The target is a retrotransposon gag domain-containing protein from Asteraceae.

Target sequence: MSTTNDNQPPNPTTSAASLHPAYSVSNIQLKIRTLDGKKVTYSSWVKLFQFHAIAYKVLSHLDGTPQPNSTAPTYAAWKELDALVSQWIYSIVSDELLTQILDTSATARDTWLKLDKIFHFNKQTRATALETQFINLKLAACASVDDYCQQLKDLANQLVDVDHPISDSRLVLQLVRGLSTEFATTAQLIHAQKADWDLARTMLHDEVIRQESQ

Starting minibinder: MDLDVDDFSPEERKDYARLLKPYIKELEKLYNKLKEEGGDEDYIEYLKEQIEEIKEFRKKLRS

Backbone model:
Amino acid sequence: MSTTNDNQPPNPTTSAASLHPAYSVSNIQLKIRTLDGKKVTYSSWVKLFQFHAIAYKVLSHLDGTPQPNSTAPTYAAWKELDALVSQWIYSIVSDELLTQILDTSATARDTWLKLDKIFHFNKQTRATALETQFINLKLAACASVDDYCQQLKDLANQLVDVDHPISDSRLVLQLVRGLSTEFATTAQLIHAQKADWDLARTMLHDEVIRQESQ
Amino acid sequence: MDLDVDDFSPEERKDYARLLKPYIKELEKLYNKLKEEGGDEDYIEYLKEQIEEIKEFRKKLRS
């Protein structure tokens, strides 16, 4: 004996509200390594978190897309997702960073921008110090011409790491600027020939040899 | 996604490729779960596309 109940009314909803994909994320700290305390750079961590936000359709909470007005019907749902994205960030930064960025009234974008400022401020401070060392380096403060050239190159390389690359022409100009008076003629020749770094260094090496043989 | 691996140092490329591997695996687990449960097909296709893009980026980091 089988019975069917044909008296059931149609389902009144046109669609069930499906959960946003972001709600399926559990234990994000097992999926994304914590920023700081390991060899995880900020630039790598940022890109991984951006991929995460794209995959779970919450990039708009980070990228500057305007939030809905607090009176809009979409605001409550937006606010829940925004709180979730903030919680992800809080759970995958070190305790030291957390104390700097934690703010119960902040949006995920506010939190994101605080991280950016922390890491760019530290990078900019180091860049300023490296620039000062670069423009002030003199041959007289170095053990030899070889040492002077190496220290300039090392500073230029360190400036690349903080997004302040030194052009070859600027590197050569600083090489010439920091020379002592016994190299004044060689400095004029380097400048007049518009020598690149390799030629300029070779011209200085040759002059050192010439002066030592005298 | 328009990412240029040449903007990364060799050390950064190595670290980033190492971080991406387990993350890609977690996204693949989600994709498979949604395929089995009959999840939102538009999202499942979107997720597949994102996984493929991240895999291609990782491949470029390692080349």
């Amino acid at each position: 004996m089988s019975t069917t109940n044909d008296n059931q009314p149609p389902n009144p909803t046109t669609s069930a509200a499906s959960l946003h994909p972001a709600y399926s994320v559990s234990n994000i700290q097992l999926k994304i390594r914590t920023l700081d305390g390991k060899k995880v750079t900020y630039s790598s961590w940022v890109k991984l978190f951006q991929f995460h936000a794209i995959a779970y359709k919450v990039l708009s909470h980070l990228d500057g897309t305007p939030q809905p007005n607090s009176t809009a019907p979409t605001y409550a749902a937006w606010k829940e997702l925004d709180a979730l994205v903030s919680q992800w960030i809080y759970s995958i930064v070190s305790d030291e960073l957390l104390t700097q960025i934690l703010d119960t009234s902040a949006t995920a974008r506010d939190t994101w921008l605080k991280l950016d400022k922390i890491f760019h401020f530290n990078k900019q401070t180091r860049a300023t110090a490296l620039e000062t060392q670069f423009i002030n380096l003199k041959l007289a403060a170095c053990a030899s011409v070889d040492d002077y050239c190496q220290q300039l190159k090392d500073l230029a390389n360190q400036l690349v790491d903080v997004d302040h690359p030194i052009s070859d022409s600027r590197l050569v100009l600083q090489l010439v600027r920091g020379l002592s008076t016994e190299f004044a003629t060689t400095a004029q020749l380097i400048h007049a020939q518009k020598a690149d770094w390799d030629l300029a260094r070779t011209m200085l090496h040759d002059e050192v040899i010439r002066q030592e043989s005298q | 996604m328009d990412l240029d691996v040449d903007d990364f140092s060799p050390e950064e490329r190595k670290d980033y490729a190492r971080l991406l591997k387990p993350y890609i695996k977690e996204l693949e687990k989600l994709y498979n779960k949604l395929k089995e449960e009959g999840g939102d097909e538009d999202y499942i296709e979107y997720l597949k596309e994102q996984i493929e893009e991240i895999k291609e980026f990782r491949k470029k980091l390692r080349s």

All structures and binding effects here come from prediction, and none is an experimental measurement.

The mutant S9N/D15E/Y23L comes out behind the starting design in the prediction. Binder Y23, in helix 1, lies against target K31, I32, L48 and H52 and hydrogen bonds to H52, whereas the smaller leucine keeps only a contact with H52. E15 gains a salt bridge to target R33, and N9 just grazes target V160. The pose shifts, and binder E12 and Y16 lose hydrogen bonds, so the cost may be spread across the helix. The starting design remains the parent sequence.

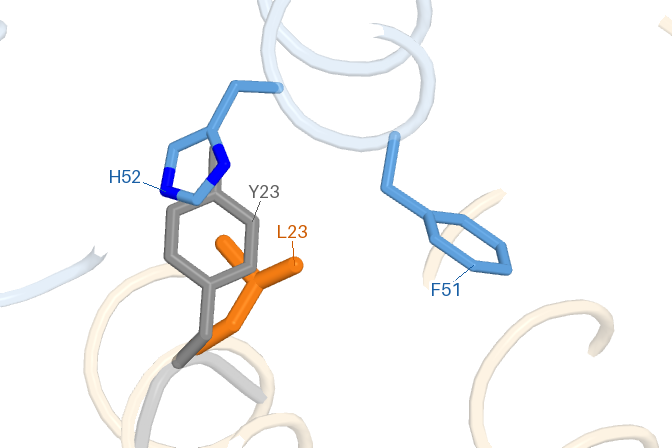
Y23L near target F51 and H52, with the old binder laid onto the new pose (old side chain gray, new one orange, target residues blue). Dashes in these pictures mark polar contacts in a single prediction; the discussion ignores those that don't recur across predictions.

With Y23L/E26D/L30A, predicted affinity decreases sharply. These helix 1 positions normally cover a patch that includes target K31, H52 and Y56, and all three side chains get shorter. The mutant has no reliable pose, so its contacts cannot be read. Removing that much surface from one face of a helix plausibly leaves too little to seat it, and the mutant is dropped.

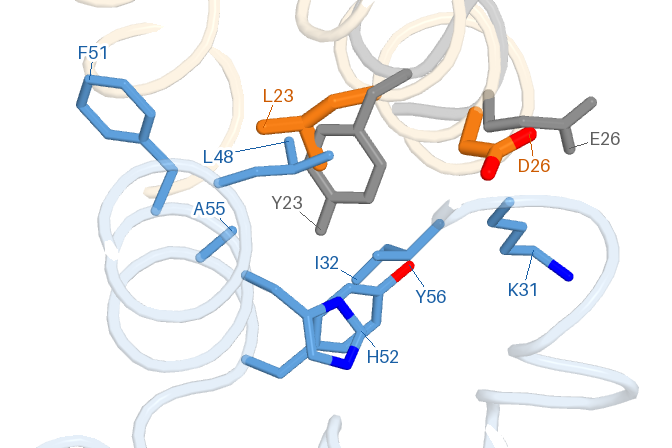
Y23L and E26D laid onto the earlier pose, near target K31, L48, H52 and Y56.

E11Y/L30H comes out ahead in the prediction. Binder E11 has no lasting contact, but a tyrosine there reaches target K153, A156 and V160 and hydrogen bonds to N157. Further along helix 1, H30 keeps the leucine's contact with target Y56 and adds a hydrogen bond to S24. Both rings combine a flat packing surface with a polar group, and either could account for the gain. This becomes the parent sequence.

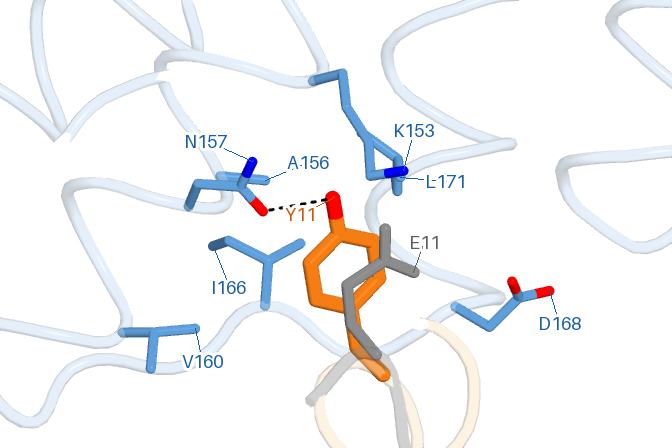
E11Y among target K153, A156, N157 and V160, with the old binder laid onto the new pose.

Predicted affinity is essentially unchanged for E12Q/L20T/Y46W. Q12 touches target V160 just as the glutamate does, while T20 gives up the leucine's contact with target F51. In helix 2, W46 preserves the tyrosine's hydrogen bond to the backbone of target I54 and still rests on I54 and K57, so it looks like a workable substitute. The parent sequence stays.

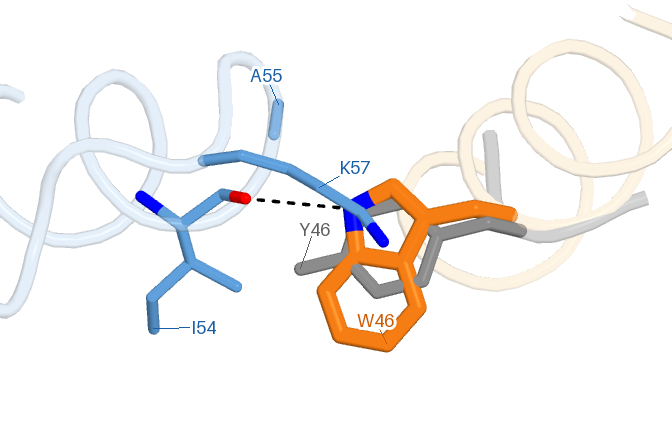
Y46W beside target I54, A55 and K57.

L3Q/Y23W/H30L falls behind the parent sequence in the prediction and is not kept. In the N-terminal loop, polar Q3 largely loses the leucine's contacts with target K47 and F51. W23 reaches target F51 but forms no hydrogen bond to H52, and L30 cannot make the one to target S24. The pose shifts, and binder Y11 loses its bond to target N157. New salt bridges to target R33 and K31 apparently do not compensate.

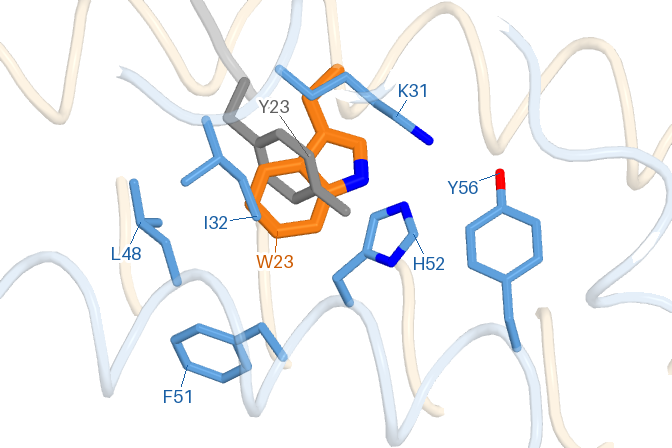
Y23W among target K31, L48, F51 and H52.

For L3Y/Y46P, the prediction is about level with the parent sequence, which is retained. Y3 leaves target F51 for S43, V46 and K47, and its backbone hydrogen bonds to K47. Proline at binder position 46 loses the hydrogen bond to target I54 and nearly all of the tyrosine's packing. In the shifted pose, binder F8 picks up target S44 and L48, so gains near the N-terminus may offset the loss in helix 2.

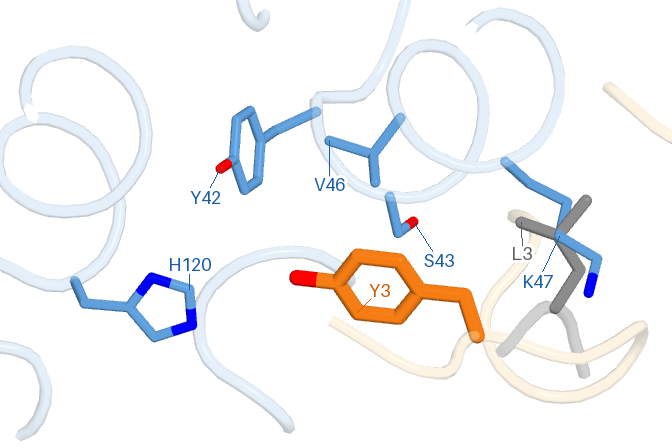
L3Y near target S43, V46 and K47, with the old binder laid onto the new pose.

L19F/L27F/L47I brings a large decrease in predicted affinity. Locally, each new side chain touches more: F19 extends from target R33 across L30, K31 and I32, F27 adds target F51 to A55 and Y56, and I47 settles against target A55. However, the pose shifts and binder Y11 loses its hydrogen bond to target N157. The added bulk may push helix 1 out of place, a reminder that more contact need not mean a better fit. None of these is carried forward.

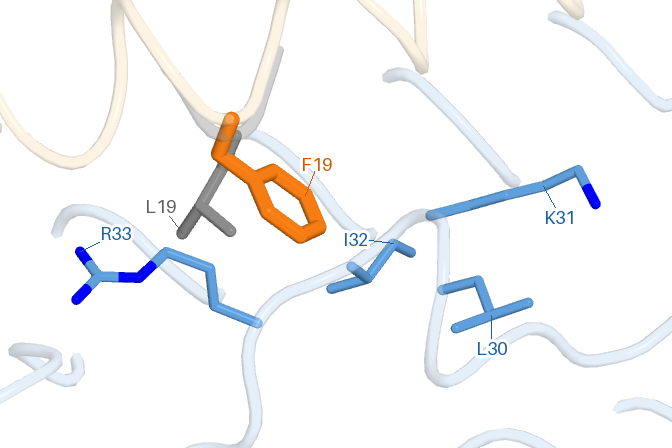
L19F along target L30, K31, I32 and R33, with the old binder laid onto the new pose.

Predicted affinity increases with M1I/Y23L/Q50H. All three substitutions converge on target F51. I1 moves onto it from target Q50, and L23 gives up the tyrosine's hydrogen bond but touches F51 along with K31, L48 and H52. In helix 2, where the glutamine meets only target I54, H50 contacts F51, I54 and A55 and hydrogen bonds to the F51 backbone. Enclosing this hydrophobic ring is a likely source of the gain. Since Y23L also appears in two losing mutants, its value may depend on its neighbors. The mutant becomes the parent sequence.

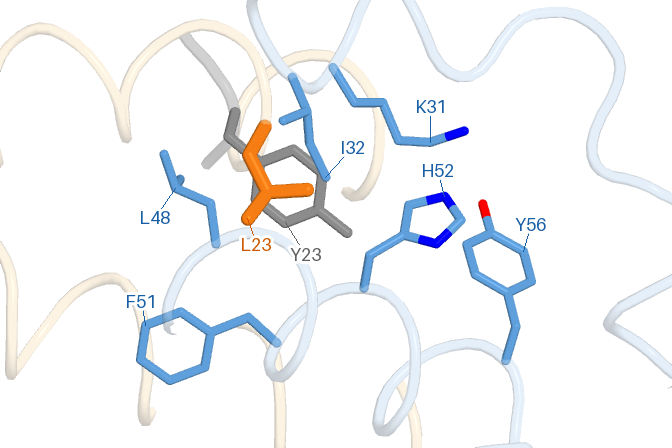
Y23L among target K31, L48, F51 and H52.

E12Q/F57I makes no real difference to predicted affinity. Q12 again holds the contact with target V160, suggesting that a negative charge is unnecessary there. In helix 2, I57 meets target F51 as the phenylalanine does, so an aliphatic side chain seems adequate. The parent sequence is kept.

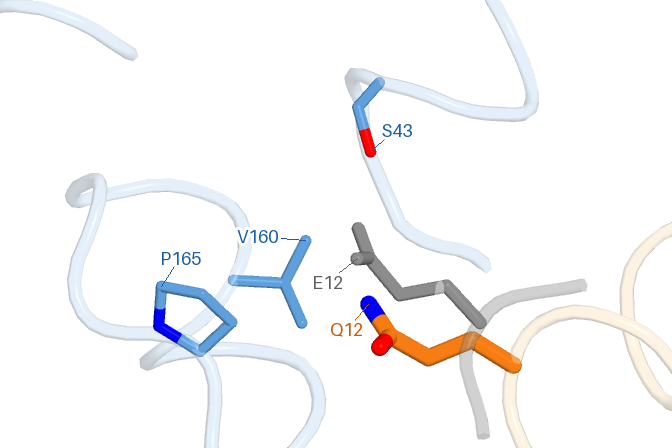
E12Q near target S43, V160 and P165.

D2Y/L3P/E26R comes out far behind in the prediction and is discarded. Y2 gains a contact with target F51, while P3 moves off F51 onto K47. R26 hydrogen bonds to target H52 but loses the glutamate's contact with target L30, and it places a positive charge beside K31. Binder K14 also loses a salt bridge to target D196. Charge repulsion or a stiffer N-terminal loop could be responsible, but this mutant cannot separate them.

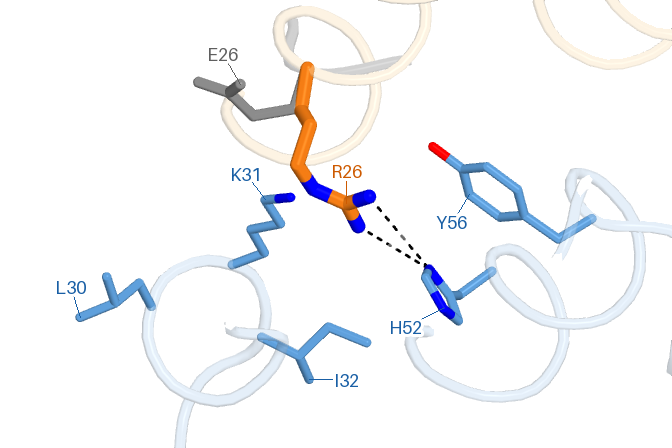
E26R near target L30, K31 and H52.

With Y16I/I54W, predicted affinity holds steady. I16 keeps the tyrosine's contact with target S44, and binder W54 spreads from target F51 onto I54 and A55. Meanwhile, binder H50 loses its hydrogen bond, and the salt bridges from binder K14 and D15 disappear. The extra hydrophobic surface may simply balance those losses, and the parent sequence stands.

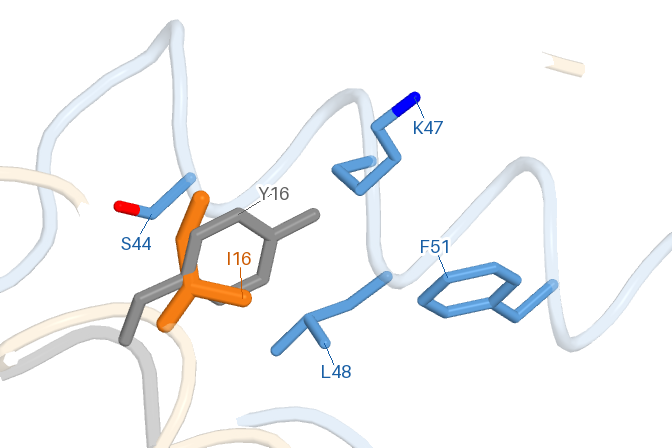
Y16I beside target S44, K47, L48 and F51.

E12G/L20V neither gains nor loses appreciably in the prediction, so it is not adopted. Glycine removes the side chain that touches target V160, but binder F8 takes up that contact. The shorter V20 keeps target L48 and no longer reaches F51. Both helix 1 positions appear forgiving, perhaps because other binder residues cover the same surfaces.

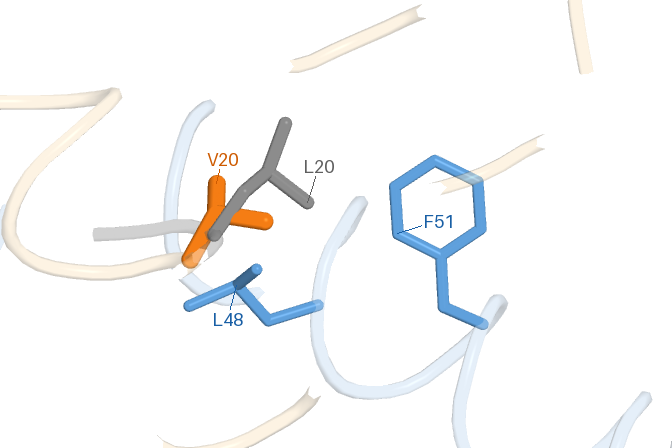
L20V next to target L48 and F51.

Predicted affinity drops steeply for I1M/D15E/H50Q, which is set aside. Two of these substitutions restore starting residues: M1 makes no stable contact, and Q50 keeps only target I54, losing F51, A55 and the backbone hydrogen bond. E15 swaps a salt bridge with target K153 for one with R33, and as the pose shifts, binder Y11 leaves K153. This supports a role for I1, H50 or both in holding target F51, although D15E complicates the comparison.

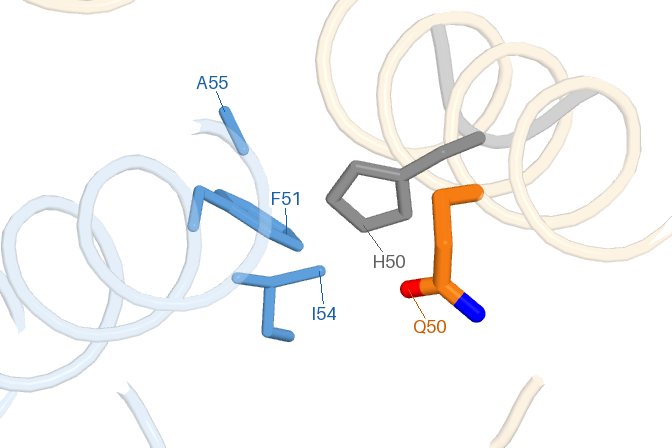
H50Q beside target F51, I54 and A55.

E26S/D40G is roughly even with the parent sequence in the prediction and does not replace it. S26 still touches target K31 but lets go of target L30, so the glutamate's length and charge seem dispensable. Binder position 40, in the loop between the helices, has no persistent target contact as either aspartate or glycine.

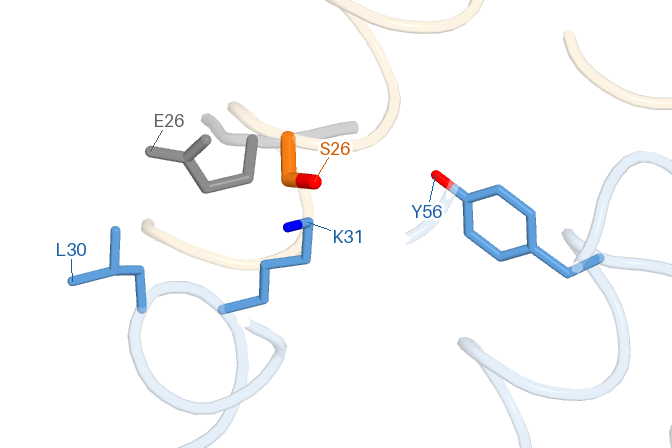
E26S near target L30, K31 and Y56.

H30V/Y43W/H50F lands well behind in the prediction. In the parent sequence, these residues hydrogen bond to target S24 and to the backbones of A55 and F51, respectively. The mutant loses those bonds and docks differently, with V30 on target S43 and S44, W43 around R33 to S44, and F50 on L48, F51 and H52. Valine and phenylalanine side chains cannot hydrogen bond, so the original polar groups may help fix the binder's orientation. The parent sequence stays.

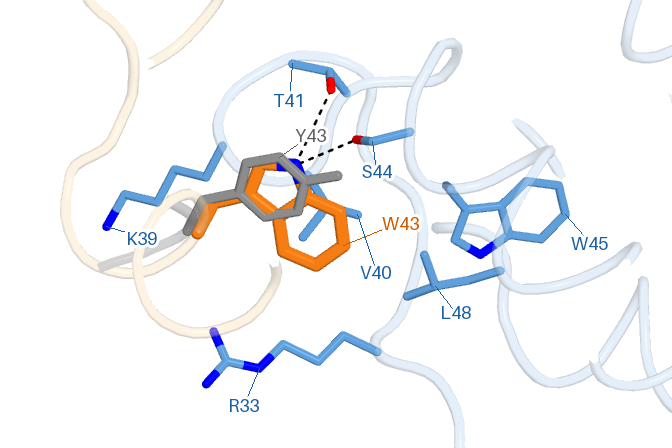
Y43W near target R33, K39, V40, T41 and S44, with the old binder laid onto the new pose.

A large fall in predicted affinity follows R18P/L23I/Y46E, and the mutant is not kept. P18 removes a positive charge near target K153, but proline within helix 1 probably disrupts backbone hydrogen bonding. I23 contacts the same target residues as the leucine. E46 trades the tyrosine's packing and its hydrogen bond to target I54 for a salt bridge with K57. An earlier mutant tolerates losing that tyrosine, so helix damage is a reasonable suspect, though unproven.

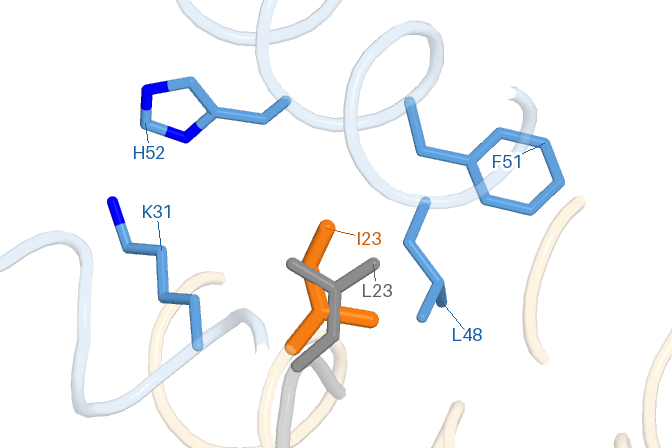
L23I among target K31, L48, F51 and H52.

L27K/Y46F decreases predicted affinity substantially, leaving the parent sequence in place. K27 still lies on target A55 and Y56, but it brings a charge to a site that leucine fills with hydrocarbon. F46 retains the ring contacts and loses the hydrogen bond to target I54. Because Y46P also loses that bond in a mutant with no net penalty, partial burial of the lysine seems the likelier cause.

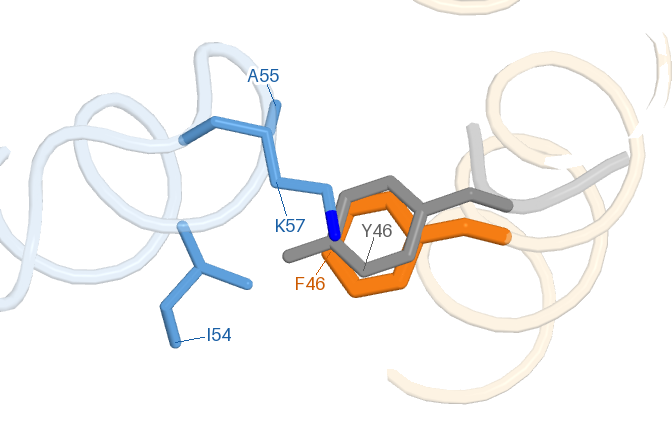
Y46F against target I54, A55 and K57.

Y11F/D15E/Y16L comes out ahead in the prediction and becomes the parent sequence. F11 keeps target K153 and exchanges D168 and L171 for N157 and V160. E15 gives up the aspartate's salt bridge to target K153, instead lying against V40 and T41 and hydrogen bonding to S44 and to both the side chain and backbone of T41. L16 extends from target S44 to K47 and L48. Together they seem to seat helix 1 more snugly. In both earlier D15E mutants the glutamate pairs with target R33, so its contribution probably depends on the pose.

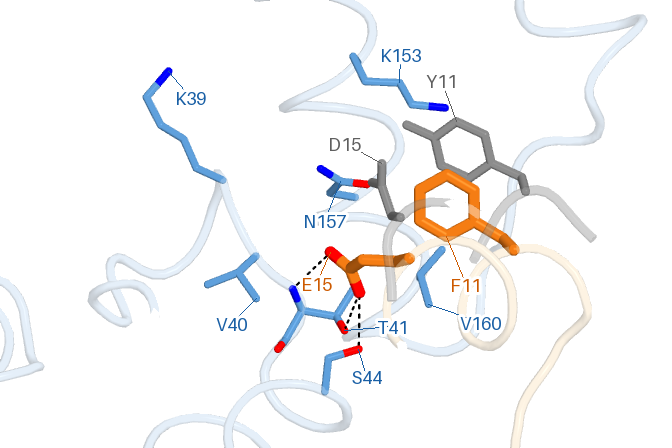
Y11F and D15E near target V40, T41, S44, K153, N157 and V160.

That mutant is the best design overall. It carries M1I/E11F/D15E/Y16L/Y23L/L30H/Q50H relative to the start and comes out far ahead of it in the prediction, with a confidently modelled interface.

Final sequence: IDLDVDDFSPFERKELARLLKPLIKELEKHYNKLKEEGGDEDYIEYLKEHIEEIKEFRKKLRS

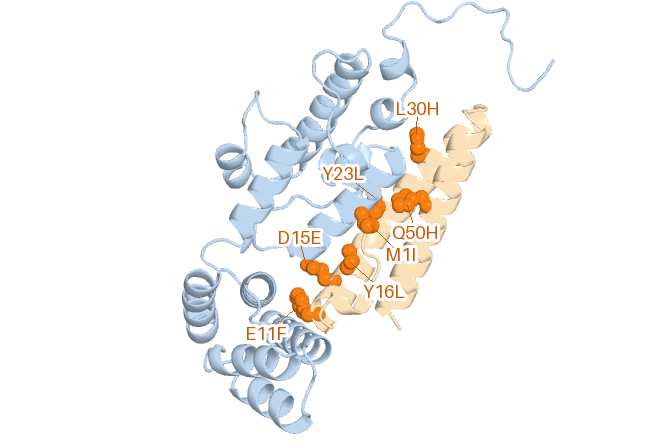
The whole final complex, with the target pale blue, the binder pale orange and side chains that differ from the start shown as orange spheres.

For this target, the predictions favor a hydrophobic center around its L48, F51, I54, A55 and Y56. The binder covers it with aliphatic side chains at positions 1, 16, 19, 23 and 27, supported by L3, L20, I54 and F57. They also favor rings that can hydrogen bond alongside that center: binder H30 to target S24, and binder Y43, Y46 and H50 to the target backbone at A55, I54 and F51. Early in helix 1, the preferred arrangement is an aromatic residue at position 11 against target K153, N157 and V160, with a glutamate at 15 where it can reach target T41 and S44. Binder positions 12, 20, 40 and 57 look comparatively tolerant.

Since every mutant combines substitutions, the warnings are tentative. The predictions disfavor a lysine at binder position 27, added bulk at 19 and 27 together, an arginine at 26 beside target K31, a proline in the middle of helix 1, and giving up the histidines at 30 and 50.